The binder in this study covered a stretch of helical surface on a lysozyme inhibitor LprI family protein from an unclassified Anaerobiospirillum. That surface mixed acidic and basic side chains with nonpolar and aromatic ones. The starting design, a 79-residue minibinder, met it with its third helix and with loop residues. Every structure and binding effect described here was computed, and none was measured.

Target sequence, possibly one domain of the protein: MKKIICAAVCGAALFSASASSAELSAAYQKCLDESGGVTAAMLDCVVTESEIQDKELNRIYGLLMKSPDVEQATKDKIKAHQRAWIKYRNSAYEVFQTIEGTMYRFSGAENDLQILVRQVTFLESIAYSTGVLQ

Starting binder: DNYPWDDSTPEERKREREKKIKEMKEVLEELKKRGASEEVLKEAREIIRKAEARPNSAEYIRIQLPYLLSELKEFLKAQ

## Design 1: E18→D

With E18→D, the binder was predicted to bind more weakly than the starting design, which stayed in place. Position 18, in the binder's first helix, had no lasting contact with the target in either form. A salt bridge between binder D7 and target R83 disappeared, but the contacts do not show why.

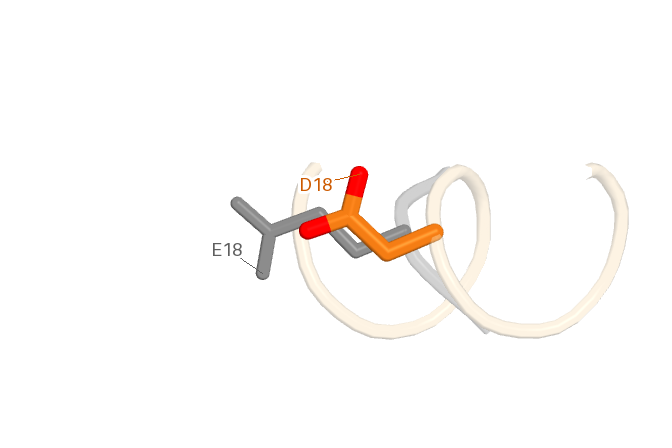
E18→D, with no target residue near enough to draw; close-ups show old side chains in gray, new ones in orange and target residues in blue. Each close-up shows one of several predicted models, with close polar atoms joined by dashes; the description keeps to bonds found in a majority of the models.

## Design 2: E59→W

Predicted affinity fell sharply with E59→W, and the change was dropped. In the third helix, E59 had rested against target S50, E51 and D54 and formed a salt bridge with R89, though it lay close to the like charges of D54 and D112. The tryptophan variant could not be placed reliably on the target, perhaps because its ring needed too much room.

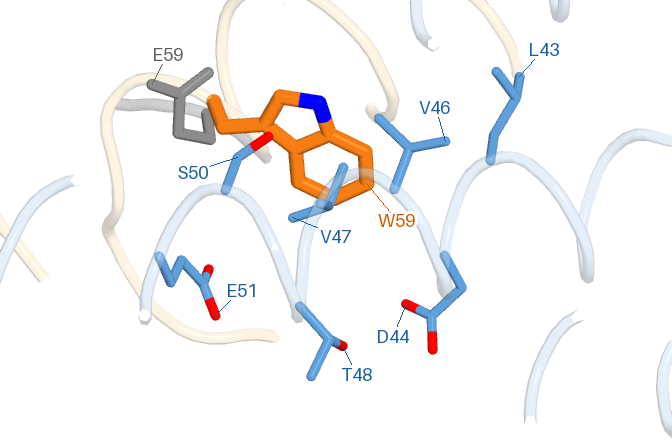
E59→W laid onto the earlier design's pose, near target V47, S50 and E51.

## Design 3: Q64→L

Q64→L was predicted to be helpful and gave the best design so far. The glutamine, in the third helix, had hydrogen-bonded to the backbone of target A40, whereas leucine leaned against D44. A nonpolar side chain may be cheaper to bury here.

Other contacts shifted too. Binder R54 gained a hydrogen bond to target T48, binder I63 reached A109, and binder D7 traded its salt bridge with R83 for a hydrogen bond to N90. Binder E59 and Y60 lost their packing against E51 and V47, respectively.

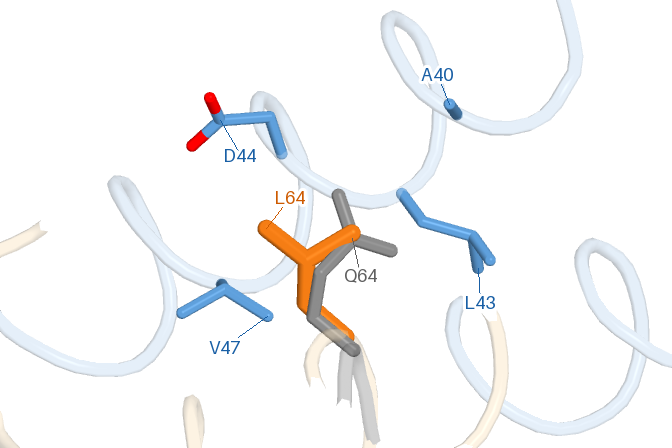
Q64→L beside target A40, L43, D44 and V47.

## Design 4: I21→V

I21→V was predicted to be harmless but no improvement, so it was not kept. Neither side chain at this first-helix position held a contact with the target, although binder E59 now touched target V47.

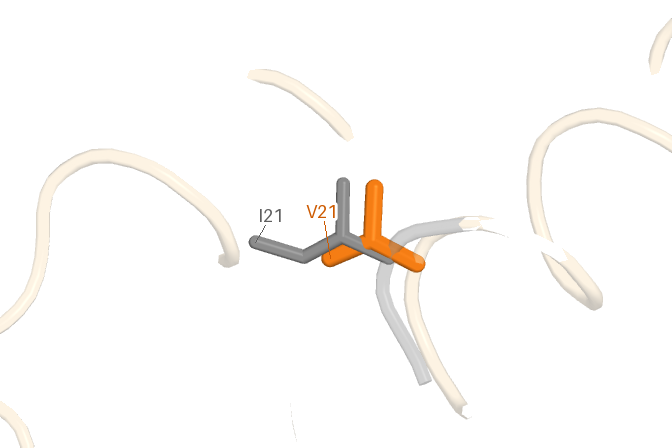
I21→V, with no target residue close enough to appear.

## Design 5: E59→A

Predicted affinity rose with E59→A, which joined L64 in the best design so far. By this point, the glutamate had been touching target S50 while sitting near the negative charge of D54. Alanine removed that charge and set its methyl group against V47, probably an easier fit in a tight, acidic spot. Binder R62 also gained a hydrogen bond to target N90 and took over from I63 in contacting Y93.

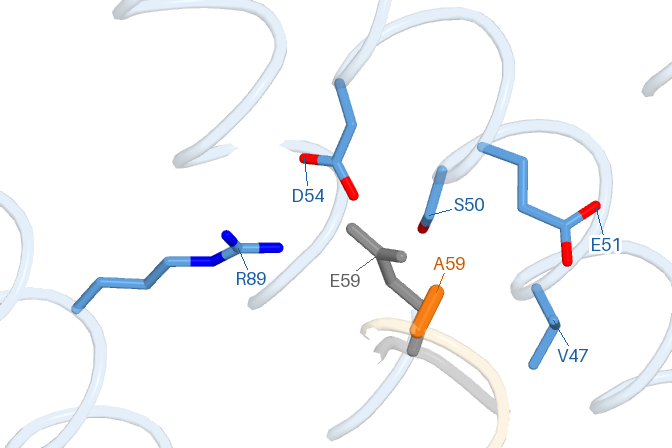
E59→A among target V47, S50, E51, D54 and R89.

## Design 6: S57→T

The S57→T variant was predicted to bind more weakly and was set aside. At this loop position, serine and threonine both touched target E51 and hydrogen-bonded to it, so the contacts leave the difference unexplained.

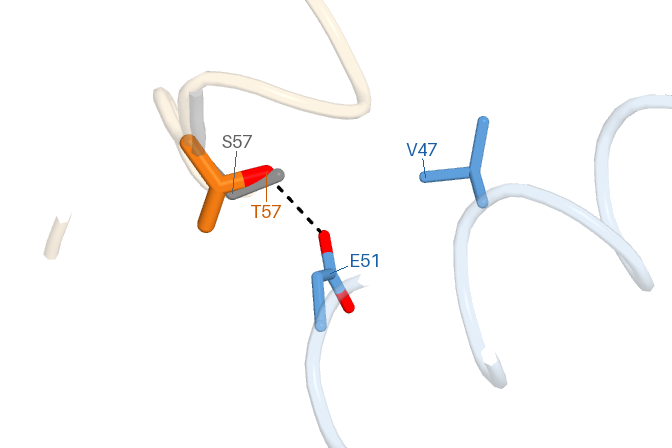
S57→T next to target V47 and E51.

## Design 7: A59→L

A59→L was predicted to be very harmful, and alanine stayed. Its methyl group had sat against target V47, but with leucine no dependable pose emerged. Together with the tryptophan result, this suggested that space was too limited for a large side chain, even a nonpolar one.

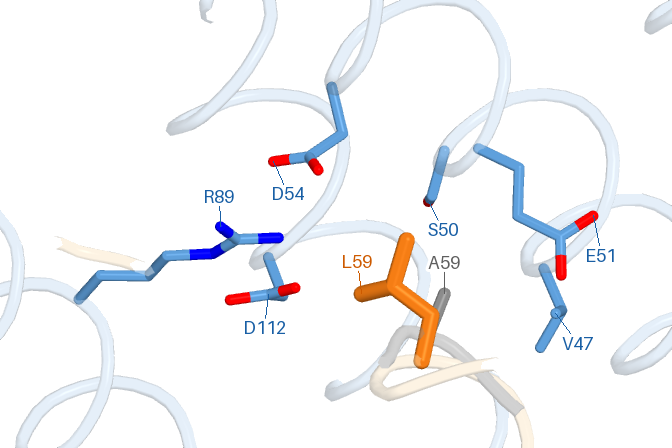
A59→L surrounded by target V47, S50, E51, D54, R89 and D112.

## Design 8: R54→F

R54→F brought a large fall in predicted affinity and was discarded. From its loop, the arginine had formed salt bridges with target D44 and E51, hydrogen-bonded to T48 and lain against V47. Phenylalanine, which has neither a charge nor a hydrogen-bond donor in its side chain, kept none of these contacts. Binder Y60 moved against V47 and E51, but evidently could not replace a positive charge between acidic residues.

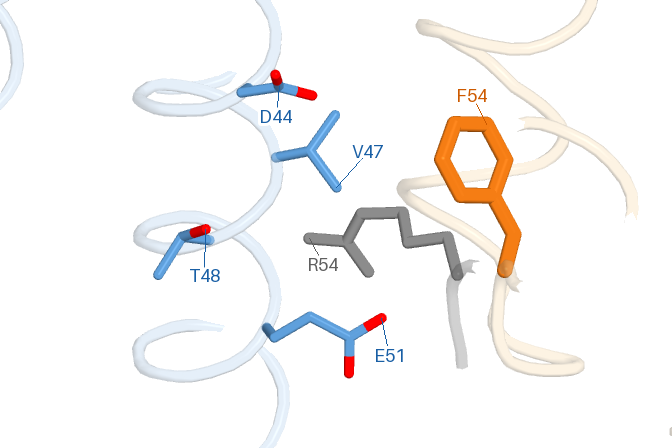
R54→F facing target D44, V47, T48 and E51.

## Design 9: W5→H

The binder was predicted to bind more tightly with W5→H, making this the best design so far, with A59 and L64 retained. In the N-terminal loop, tryptophan had spread across target L57, N58, Y61, Q82, W85 and I86. Histidine instead touched target D54, hydrogen-bonded to N58 and made a backbone hydrogen bond with R89.

Neighboring binder P4 gained both packing and a backbone hydrogen bond with target Q82. The smaller, more polar ring may have let the loop settle where its hydrogen bonds outweighed the lost nonpolar contact.

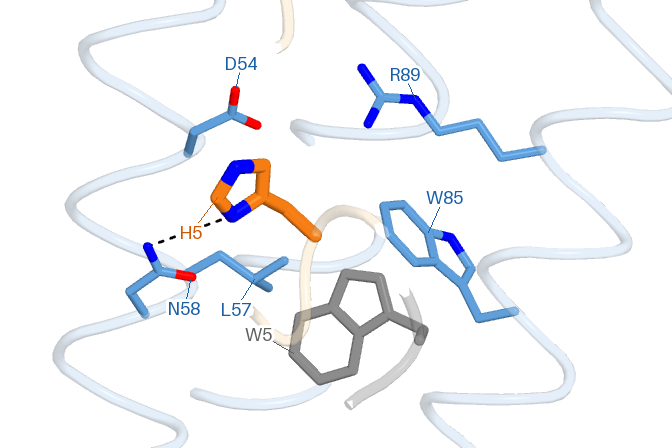
W5→H, with the old binder laid onto the new pose, near target D54, L57, N58, W85 and R89.

## Design 10: S57→D

Predicted affinity dropped steeply with S57→D, so serine was kept. Its hydroxyl had offered a hydrogen bond to target E51, while aspartate put a negative charge beside that same glutamate. Repulsion was the likely cause, and binder R54 also lost its hydrogen bond to target T48.

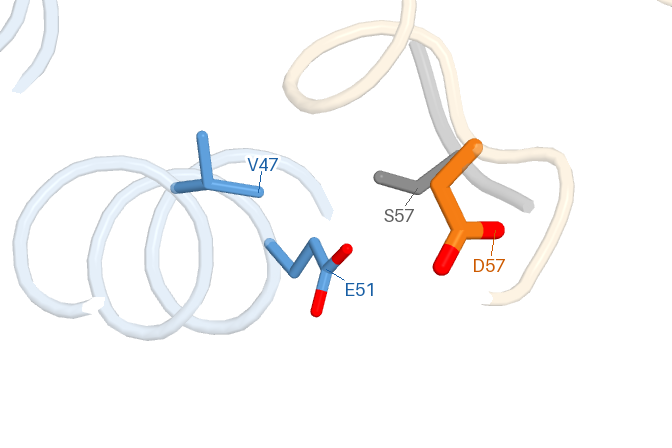
S57→D alongside target V47 and E51.

## Design 11: Y67→F

Y67→F left predicted affinity about the same and was not carried forward. The tyrosine, in the third helix, had covered target T39, A40, L43 and R105. Phenylalanine covered the same patch and also touched T102, suggesting that the hydroxyl contributed little.

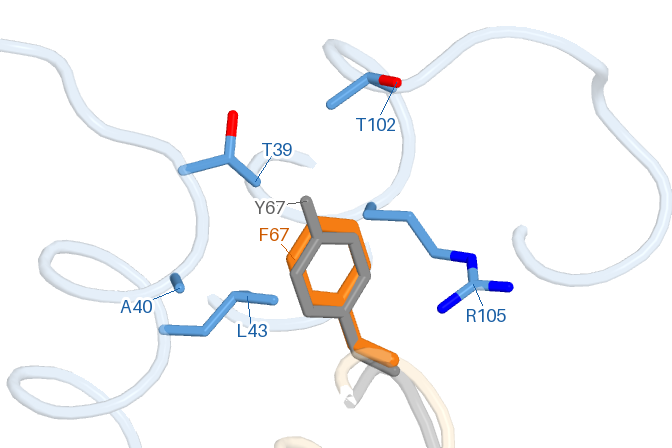
Y67→F against target T39, A40, L43, T102 and R105.

## Design 12: A59→I

The A59→I variant was predicted to bind far more weakly, and alanine again remained. Isoleucine reached beyond target V47 to S50 and E51, but the binder's N-terminal loop shifted. Although Y3 picked up target L57 and Y61, P4 lost its contact with N58 and its backbone bond to Q82, and H5 lost its hydrogen bond to N58. The added bulk may have wedged the binder out of position.

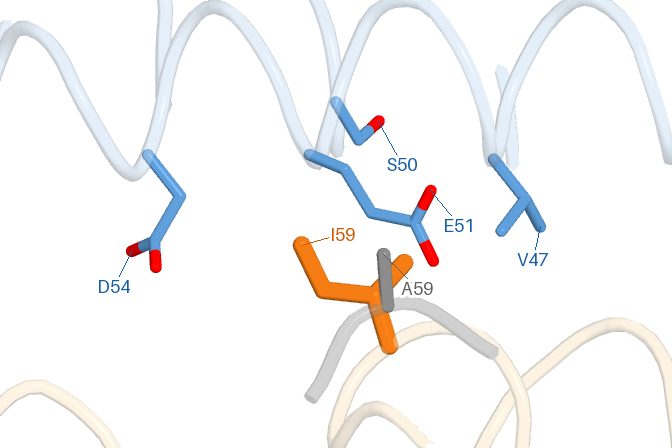
A59→I near target V47, S50, E51 and D54.

## Design 13: R62→E

R62→E was predicted to be harmful and was not adopted. From the third helix, arginine had formed a salt bridge with target D112, hydrogen-bonded to N90 and rested on R89 and Y93. Glutamate made only a backbone hydrogen bond with Y93. Reversing the charge removed the positive-to-positive pairing with R89, but the lost interactions apparently mattered more.

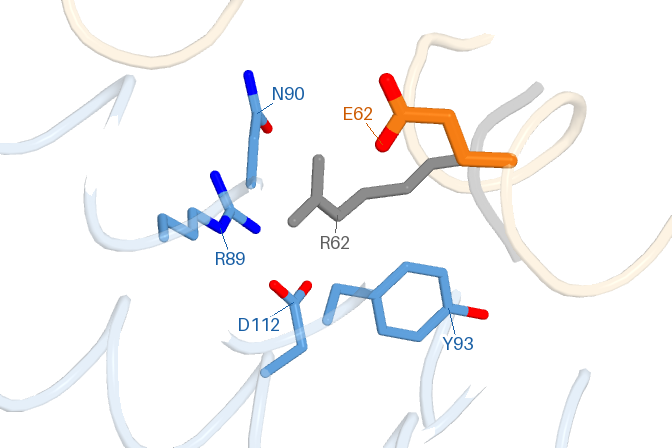
R62→E among target R89, N90, Y93 and D112.

## Design 14: Y67→R

With Y67→R, predicted affinity fell a long way, and tyrosine stayed. Arginine still touched target T39 and L43, but gave up A40 and R105 and turned to Y104, hydrogen-bonding to its backbone. Binder P66 and S70 also reached Y104, while R62 lost its packing against R89 and Y93. A flexible, charged chain was probably a poor substitute for a flat ring on this partly nonpolar patch.

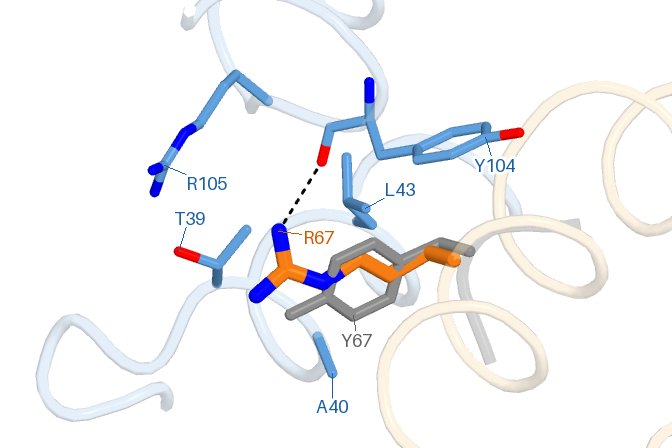
Y67→R beside target T39, A40, L43, Y104 and R105.

## Design 15: Y60→S

Y60→S was predicted to be strongly harmful, so it was dropped. This third-helix tyrosine had only grazed target V47, and serine merely brushed V47 and E51, so direct contact explained little. However, binder R54 came away from V47, and R62 lost its packing against R89 and Y93. The ring may have helped hold the binder's surface in shape.

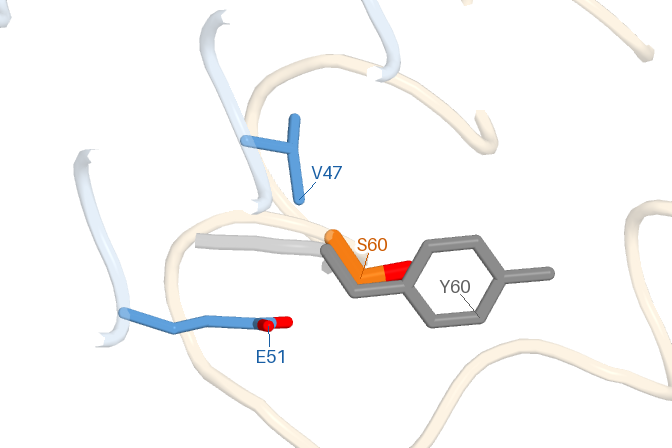
Y60→S close to target V47 and E51.

## Design 16: Y67→N

Y67→N gave a binder that was predicted to bind much more weakly, and it was not kept. Of the patch that tyrosine had covered (target T39, A40, L43 and R105), the short, polar asparagine reached only L43. Read alongside the phenylalanine and arginine variants, this pointed to the aromatic ring as the useful feature.

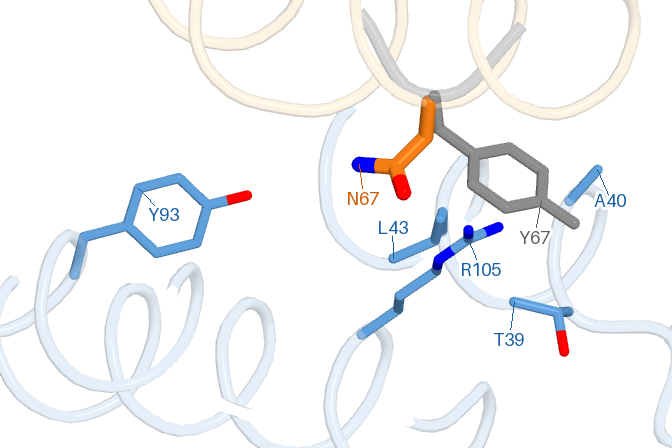
Y67→N near target T39, A40, L43, Y93 and R105.

## What the target wants

Design 9 was the best overall, combining W5→H/E59→A/Q64→L. It had a confidently modelled interface and was predicted to bind far more tightly than the start.

Final binder: DNYPHDDSTPEERKREREKKIKEMKEVLEELKKRGASEEVLKEAREIIRKAEARPNSAAYIRILLPYLLSELKEFLKAQ

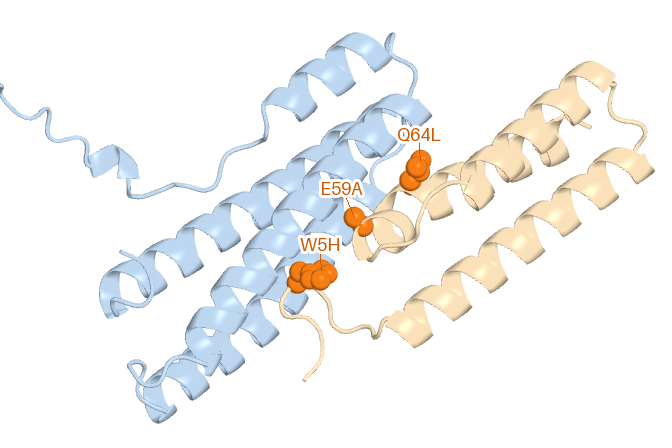
The final complex, with the target in pale blue, the binder in pale orange and side chains that differ from the start as orange spheres.

The predictions favored arginines at binder positions 54 and 62, the former bridging target D44 and E51 and the latter reaching D112. Next to target E51, they preferred serine at binder position 57 over threonine, and especially over a negative charge.

Along the third helix, they favored a small alanine at 59 against target V47, leucine over glutamine at 64, and an aromatic ring at 67 over T39, A40, L43 and R105. Tyrosine at 60 was worth preserving despite its slight contact. In the N-terminal loop, histidine at 5 did better than tryptophan, with hydrogen bonds to target N58 and R89.

The changes to avoid, according to these predictions, were added bulk at 59, loss of either arginine, loss of the rings at 60 and 67, and an acidic side chain facing the target's acidic residues.